Target, an acyl carrier protein from Agathobacter: MSTREQLMEILEELRPDIDFENEQALIDDHIMESFDVVALVSSLADEFDITVRPKDLLPKNFNNVDAMVELIERLMEE

Starting antibody Fv: VH: QVQLVESGGGVVQPGRSLRLSCAASGFTLSDYLMHWVRQTTGKGLEWVAIILRSGRRKYYADSVKGRLTISRDNSKNTLYLQMNSLRVEDTALYYCARQSLIRGKKGEFSFIWGQGTMVTVSS VL: DIQMTQSPSTLSASVGDRVTITCRASQSISSILAWYQQKPGKAPNLLIYKASNLQSGVPSRFSGSGSGTEFTLTISSLQPDDFATYYCQQYGLPSTFGQGTRVEIK

Folding the sequences together gives this model.
């Protein structure tokens, strides 16, 4: 499965009520809350064997699926 | 007009099987989260199962795992509940329900119910 | 599965009363909670979603509050149309309903 497909399964399980594929401002519009981000980061660490550090917790990295995929792939290369 | 119509209920003996159907009209079933919820006479609502939009992920209440199976047929726009090894405790009015997705901060949540189909499990 | 416990199970009230129903989750559910009203012989109607968001068409006398494990539904001034059974639902996965609260005329 691609990084995007794995991410989408995590997101859908976390918040099945959010239309992640079509949202561009998940953080900026408060569609995802801080509780959601904490849970998401934990799932990403486990699934992708990455460390999401405080410096990575920026709205631009989590506002849409494309940005999250880019973050994950960058962190996997480190 | 959005409509959900359940069917396939009836009276069956314990240990038998039944398949419930939920015909959807006015929307594409695979664009939404679809649920089965049941209600016993004189008791409250009990959530039973959900199928997510992809159709690959399904979740069940502990009380029905391994016996009841949610599925759908996109070509018929129909949701199903396969009920095996039925017990007296499964006696209930079974609803299908459609849950909308939230999109944007202005998105409105909705939860649309069918009329229900009665399942009675007795000897 | 997360257990949802409503209190009270039955509530007697008069028209004009302020009514409060509580729902407790066995573990934190953030704000992923809905409230429903059901009258005999009818399917439930959604009143509130995301703990405090009033569904379109629902009278403003209904309000919801809470997060985490403790949630309340309030009817500020009970009307004759409000005698019904009320349910909370946590709509995470797997979902669960509370056992219901029957509001009846005093």
């Amino acid at each position: 499965m691609s990084t995007r497909e794995q991410l989408m399964e995590i997101l859908e399980e976390l918040r099945p009520d959010i239309d992640f594929e079509n949202e561009q401002a998940l953080i900026d519009d408060h569609i995802m809350e801080s509780f959601d981000v904490v849970a998401l980061v934990s799932s990403l660490a486990d699934e992708f064997d990455i460390t999401v550090r405080p410096k990575d917790l920026l709205p631009k990295n989590f506002n849409n699926v494309d940005a999250m995929v880019e973050l994950i792939e960058r962190l996997m290369e480190e | 007009q959005v409509q959900l119509v359940e069917s396939g209920g009836g009276v069956v003996q314990p240990g038998r099987s039944l398949r419930l159907s939920c015909a959807a009209s006015g929307f594409t079933l695979s664009d939404y989260l679809m649920h089965w919820v049941r209600q016993t006479t004189g008791k409250g609502l009990e959530w039973v199962a959900i199928i997510l939009r992809s159709g690959r992920r399904k979740y069940y209440a502990d009380s029905v795992k391994g016996r009841l199976t949610i599925s759908r047929d996109n070509s018929k726009n129909t949701l199903y509940l396969q009920m095996n090894s039925l017990r007296v405790e499964d006696t209930a009015l079974y609803y299908c329900a459609r849950q909308s997705l939230i999109r944007g901060k202005k998105g409105e949540f909705s939860f649309i119910w069918g009329q229900g189909t009665m399942v009675t499990v007795s000897s | 599965d997360i257990q949802m416990t409503q209190s009270p199970s039955t509530l007697s009230a008069s028209v004009g009363d302020r009514v409060t129903i509580t729902c407790r989750a066995s573990q934190s559910i953030s704000s992923i909670l809905a409230w429903y009203q059901q009258k005999p012989g009818k399917a439930p109607n959604l009143l509130i979603y995301k703990a405090s968001n009033l569904q379109s068409g629902v009278p403003s006398r209904f309000s919801g509050s809470g997060s985490g494990t403790e949630f309340t539904l309030t009817i500020s001034s009970l009307q004759p149309d409000d005698f019904a059974t009320y349910y909370c639902q946590q709509y995470g996965l797997p979902s669960t309903f509370g056992q219901g609260t029957r509001v009846e005329i005093k």

The site is largely acidic. It takes in helical residues E9, E12, E13, F35 and E47, the N-terminal M1, and a loop running from R15 through D19 toward E23. Binder residues are always marked VH or VL and numbered sequentially along each chain, so unmarked residues belong to the target. All structures and binding effects here come from computation rather than measurement.

The first variant combines VH R57K, VH Y59P and VL Y91W. VH R57 forms salt bridges with E9 and E13, VH Y59 hydrogen-bonds to and packs against E13, and VL Y91 grazes D17. The predicted effect on binding is essentially nothing, so the starting design remains the current lead. The lysine keeps only the E13 bridge and the proline has no steady contact, while the tryptophan packs against P16 and D17. Gains and losses may cancel.

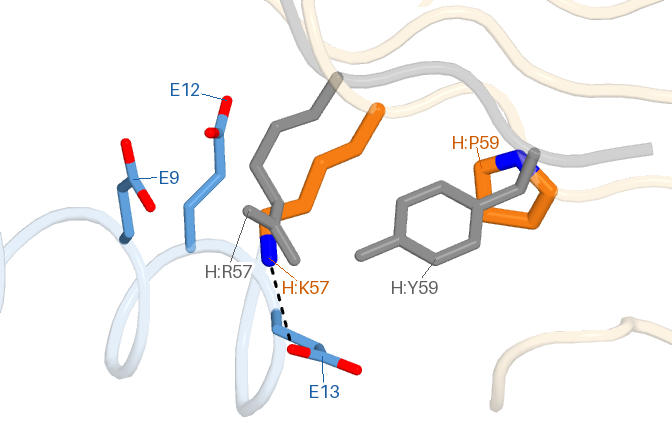
VH R57K and VH Y59P beside target E9, E12 and E13, with old side chains in gray, new ones in orange and target residues in blue. Here and below, any dashes link polar atoms that lie close in one sampled model; some don't hold up in repeat predictions, and the text doesn't count them.

Next come VH I102Y and VH K105M. VH I102 pairs its backbone with those of D17 and D19 and packs against D17, while VH K105 rests against D29. This variant is predicted to underperform the current lead. It has no reliable pose, so crowding by the tyrosine and loss of a positive charge are only guesses.

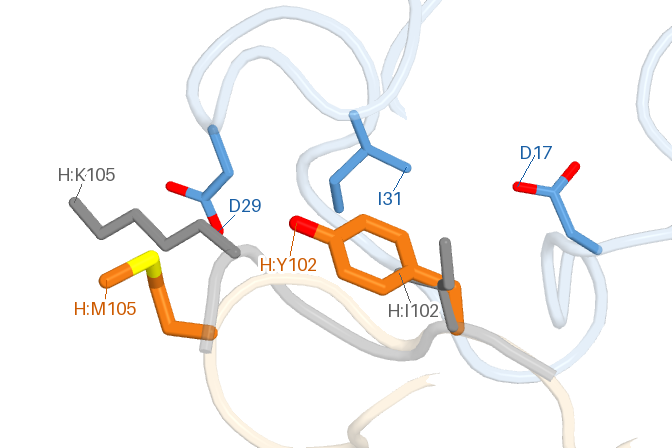
VH I102Y and VH K105M with target D17, D29 and I31.

VH R56M replaces an arginine that only brushes E9. Compared with the current lead, it produces equivalent modelled binding and is not kept. The methionine finds no steady partner, and there was probably little to lose.

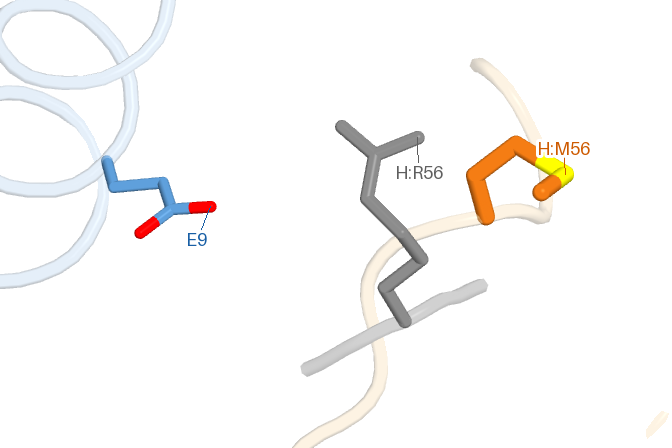
VH R56M with target E9.

VH R103S removes a side chain that packs against D19 and forms a salt bridge with it. The predicted association seems to hold, and the current lead stays. The serine just reaches D19 and E23, and VH F109 now packs against D17. That bridge appears dispensable, or the new packing makes up for it.

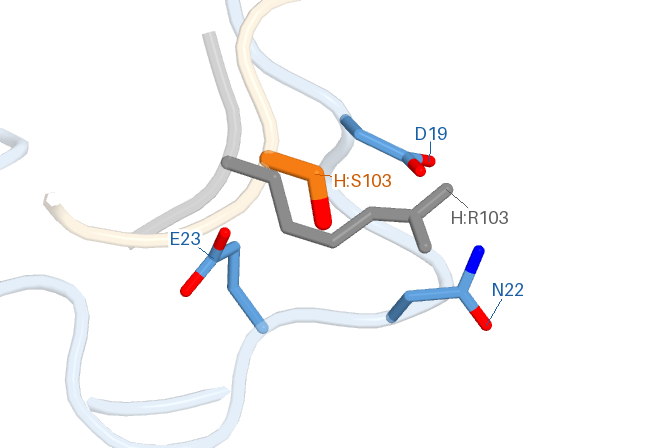
VH R103S with target D19, N22 and E23.

VH L101P and VL I32L come together. VH L101 lies against D17 and D19, and VL I32 against R15. The pair improves predicted binding and becomes the current lead. The proline keeps D19 and the leucine keeps R15. VH R53 and VH R103 lose their bridges to D19, but VH R53 now packs against E12 and VH S54 hydrogen-bonds to E9. The gain may come from CDR-H2 settling onto the helix.

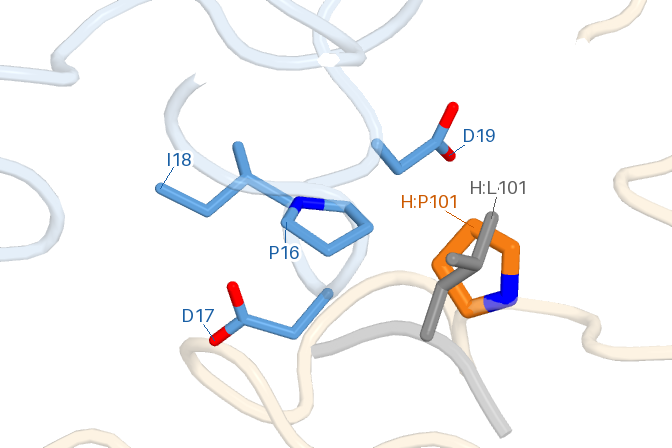
VH L101P with target P16, D17, I18 and D19.

VL L32I restores isoleucine where the leucine packs against R15. It is predicted to underperform the current lead, and no dependable pose emerges. Leucine therefore matters, at least alongside VH P101, perhaps because isoleucine branches closer to the backbone and fits this arrangement less well.

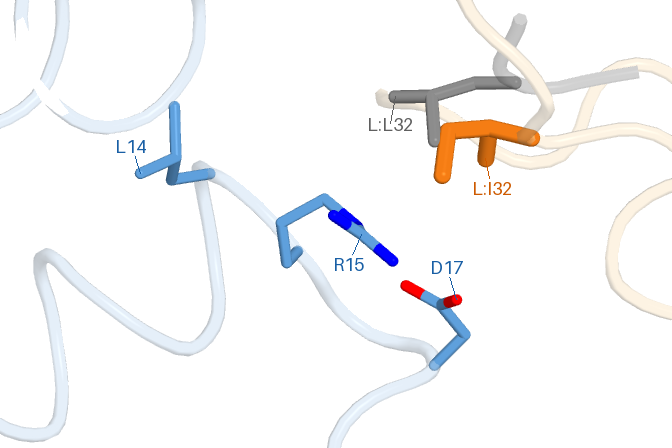
VL L32I with target L14, R15 and D17.

VH R56M returns, with VH K106N and VL L93A. By now VH R56 packs against M1 and bridges to E9, VH K106 grazes D29 and I31, and VL L93 packs against E13. The set produces looser modelled binding and is dropped. Its pose is too uncertain to interpret, though the arginine has more to lose than before, and two positive charges disappear opposite an acidic surface.

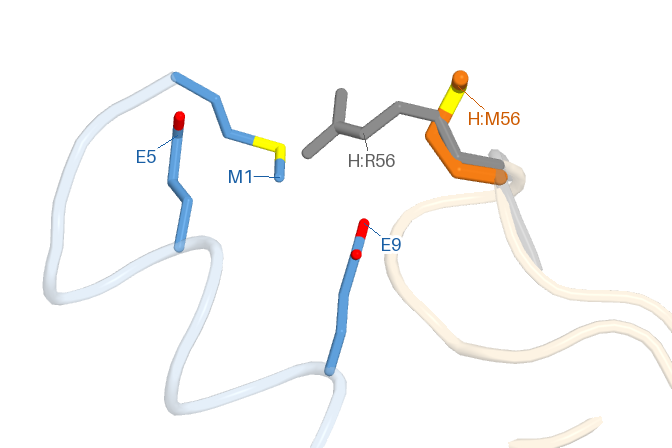
VH R56M, laid onto the earlier design's pose, with target M1, E5 and E9.

VH E108G removes a glutamate that sits just within reach of D17. The predicted association seems to improve, making this the current lead. The glycine forms a backbone-to-backbone hydrogen bond with D17. Removing an acid from beside another acid likely eases repulsion and lets the main chains approach.

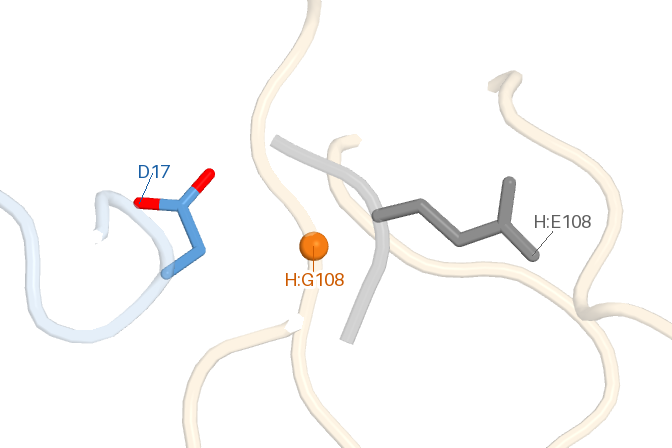
VH E108G with target D17.

VL Y49W changes a framework tyrosine with no steady target contact. The swap improves computed binding and is carried forward. The tryptophan packs against D17, as VH P101 now does, although the VH G108 hydrogen bond drops out of this model. The larger ring probably spans a gap that tyrosine cannot.

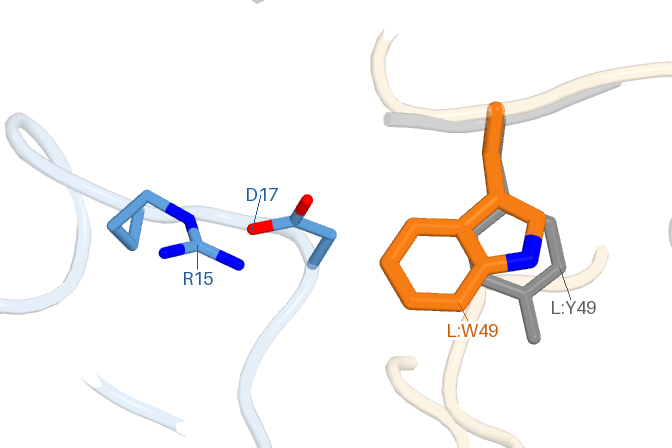
VL Y49W with target R15 and D17.

The next variant carries VH L52M, VH P101M and VL S30F. VH L52 skims E9, E12 and E13, VH P101 packs against D17, I18 and D19, and VL S30 hardly reaches F35. It is predicted to outperform the current lead and replaces it. VH M52 lies against all three glutamates, VH M101 against I18 and D19, and VL F30 against F35. VH G104 also gains a backbone hydrogen bond to D19, and VH K105 a bridge to E23, while the VH R53–E21 and VH R57–E9 bridges go. Fuller packing is a plausible cause, but no swap can be singled out.

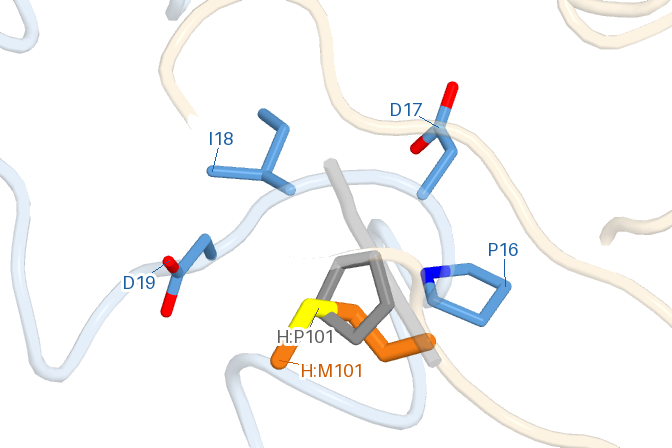
VH P101M with target P16, D17, I18 and D19.

VH K105T, VH G108D and VL L32M follow. VH K105 bridges to E23 and D29, VH G108 again has its backbone bond to D17, and VL L32 packs against R15. Together they produce looser predicted binding, so the current lead stands. The methionine still meets R15, but the threonine and aspartate lack steady contacts, and VH M101 moves from I18 and D19 to E12 and P16. Making CDR-H3 more negative may loosen it from the acidic loop.

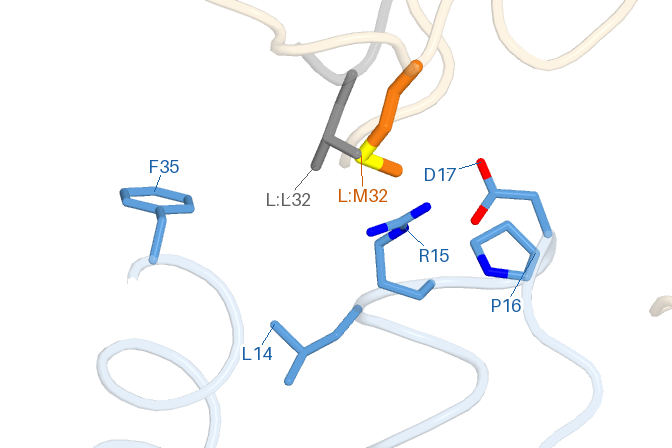
VL L32M with target L14, R15, P16, D17 and F35.

VH Y59K replaces the tyrosine that hydrogen-bonds to and packs against E13. The predicted association seems to deteriorate sharply, and the swap is dropped. The lysine both packs against E13 and bridges to it, yet VH M52 loses its packing on E9, VH S54 on M1 and VH R57 on E13. Since proline was tolerated here in an earlier combination, the trouble may be lysine disturbing its neighbours more than any strict need for tyrosine.

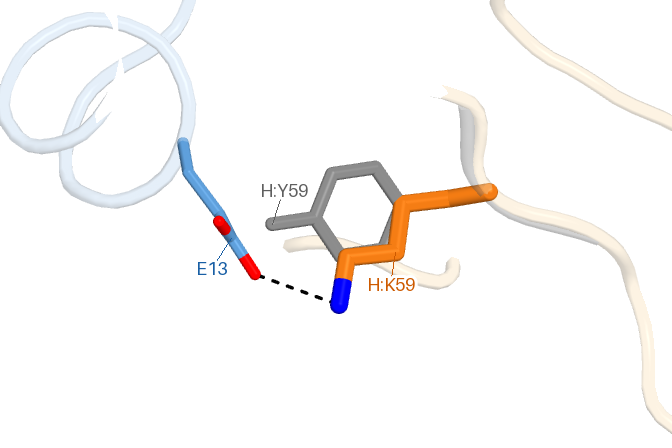
VH Y59K with target E13, the old binder laid onto the new pose.

VH G104T adds a side chain where glycine's backbone hydrogen-bonds to D19. It greatly reduces predicted binding and is set aside. The threonine loses that bond and only grazes E23, and new bridges from VH R57 to E9 and VH R103 to D19 do not compensate. A branched residue may be unable to adopt the glycine's backbone shape.

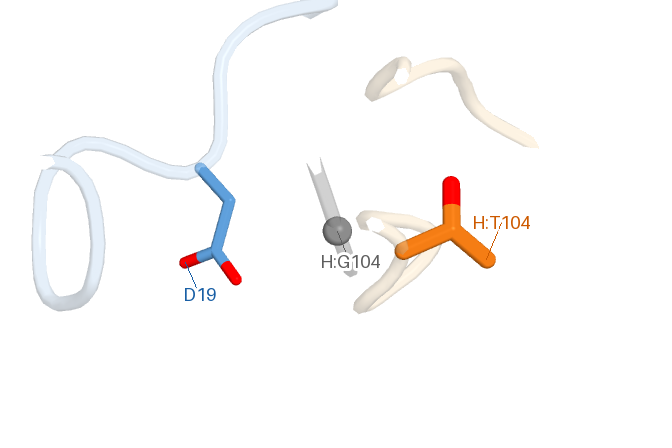
VH G104T with target D19.

VH G108E puts glutamate back where glycine pairs with the D17 backbone. It is predicted to fall far short of the current lead. The glutamate has no steady contact, the pose shifts, and VH M52 comes off E9 and E13. This fits the earlier aspartate variant and suggests that an acid is unwelcome so near D17, whether for its charge or its bulk.

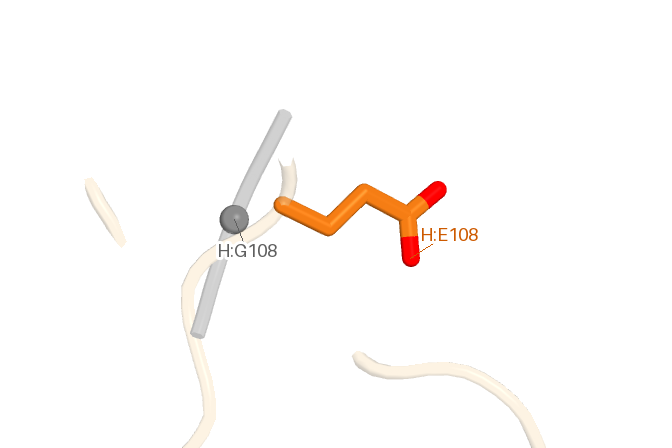
VH G108E, with the old binder laid onto the new pose and no target residue close enough to draw.

Another variant combines VH S54N, VH K105D and VL F30S. VH S54 packs against M1 and hydrogen-bonds to E9, VH K105 bridges to E23 and D29, and VL F30 meets F35. It produces much looser modelled binding and is not kept. The asparagine retains M1 and E9, but both bridges and the aromatic contact vanish, and VH M52 leaves E9 and E12. Charge reversal and the missing ring are both reasonable suspects.

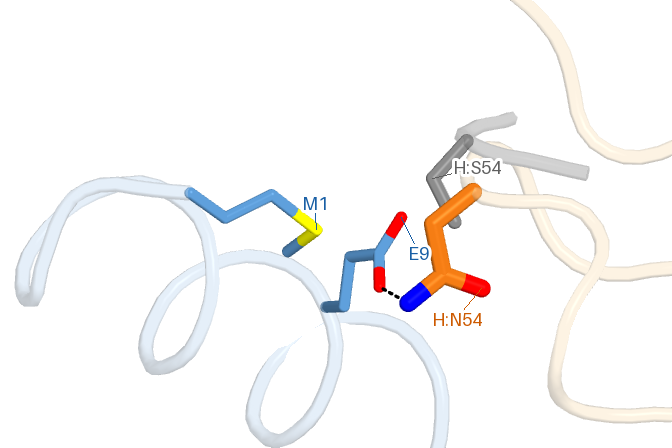
VH S54N with target M1 and E9.

VH S54H is paired with VL K50A. The serine contacts M1 and E9, while the lysine sits close to the like-charged R15. The predicted association seems to weaken greatly, leaving the current lead in place. The histidine packs against M1, E5 and E9 and the alanine brushes D17, but the VH M52–E9 packing and VH K105–E23 bridge are lost. Both larger residues at VH 54 coincide with VH M52 leaving E9, which hints at crowding, though neither was tested alone.

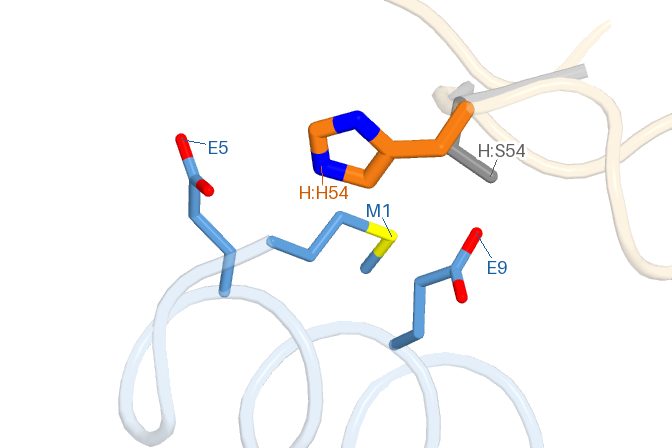
VH S54H with target M1, E5 and E9.

VH L33P replaces a leucine that now only skims E12 and P16. The swap improves predicted binding and is kept. The proline packs against E12 and VH R53 gains a backbone hydrogen bond to E9, while VH K105 loses its bridge to E23. The compact ring may let the heavy chain sit closer to the helix.

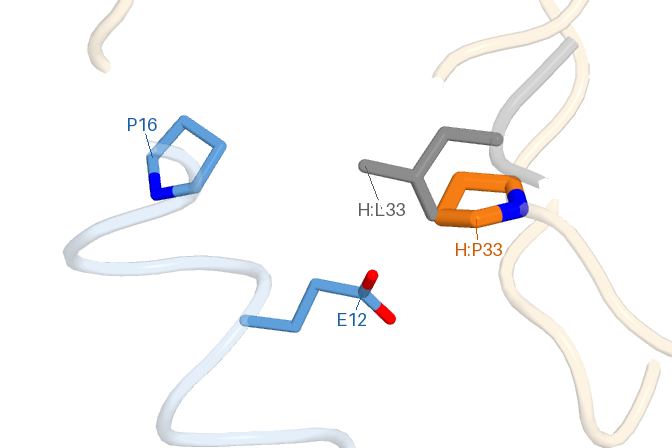
VH L33P with target E12 and P16.

That variant is the best overall, with a confidently modelled interface and far better predicted binding than the start. It carries VH L33P, L52M, L101M and E108G, plus VL S30F, I32L and Y49W.

Final design: VH: QVQLVESGGGVVQPGRSLRLSCAASGFTLSDYPMHWVRQTTGKGLEWVAIIMRSGRRKYYADSVKGRLTISRDNSKNTLYLQMNSLRVEDTALYYCARQSMIRGKKGGFSFIWGQGTMVTVSS VL: DIQMTQSPSTLSASVGDRVTITCRASQSIFSLLAWYQQKPGKAPNLLIWKASNLQSGVPSRFSGSGSGTEFTLTISSLQPDDFATYYCQQYGLPSTFGQGTRVEIK

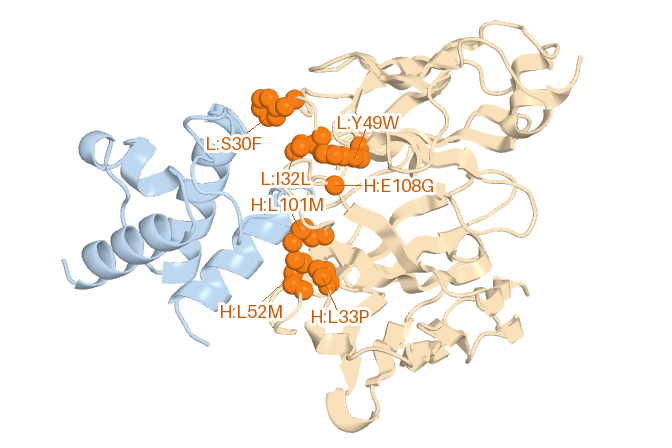
The final complex, with the target in pale blue, the binder in pale orange and side chains that differ from the start as orange spheres.

Along the E9, E12 and E13 helix, the predictions favor close packing from proline at VH 33 and methionine at VH 52, flanked by arginines at VH 53 and VH 57 for salt bridges. A small hydrogen-bonding serine at VH 54 and tyrosine at VH 59 complete that patch.

At the D17–D19 loop, they favor glycines at VH 104 and VH 108 for backbone hydrogen bonds, methionine at VH 101 against I18 and D19, and aromatics around D17 from VL W49, VL Y91 and VH F109. Around R15 and F35, they favor leucine at VL 32 and, on evidence from combined swaps only, phenylalanine at VL 30.

The models argue against acids at VH 108, threonine at VH 104, isoleucine at VL 32 and lysine at VH 59. Every variant that removes the lysine at VH 105 also fares worse, although always with other swaps. Even on this acidic target, an added salt bridge is not predicted to pay when it costs close packing or a backbone hydrogen bond.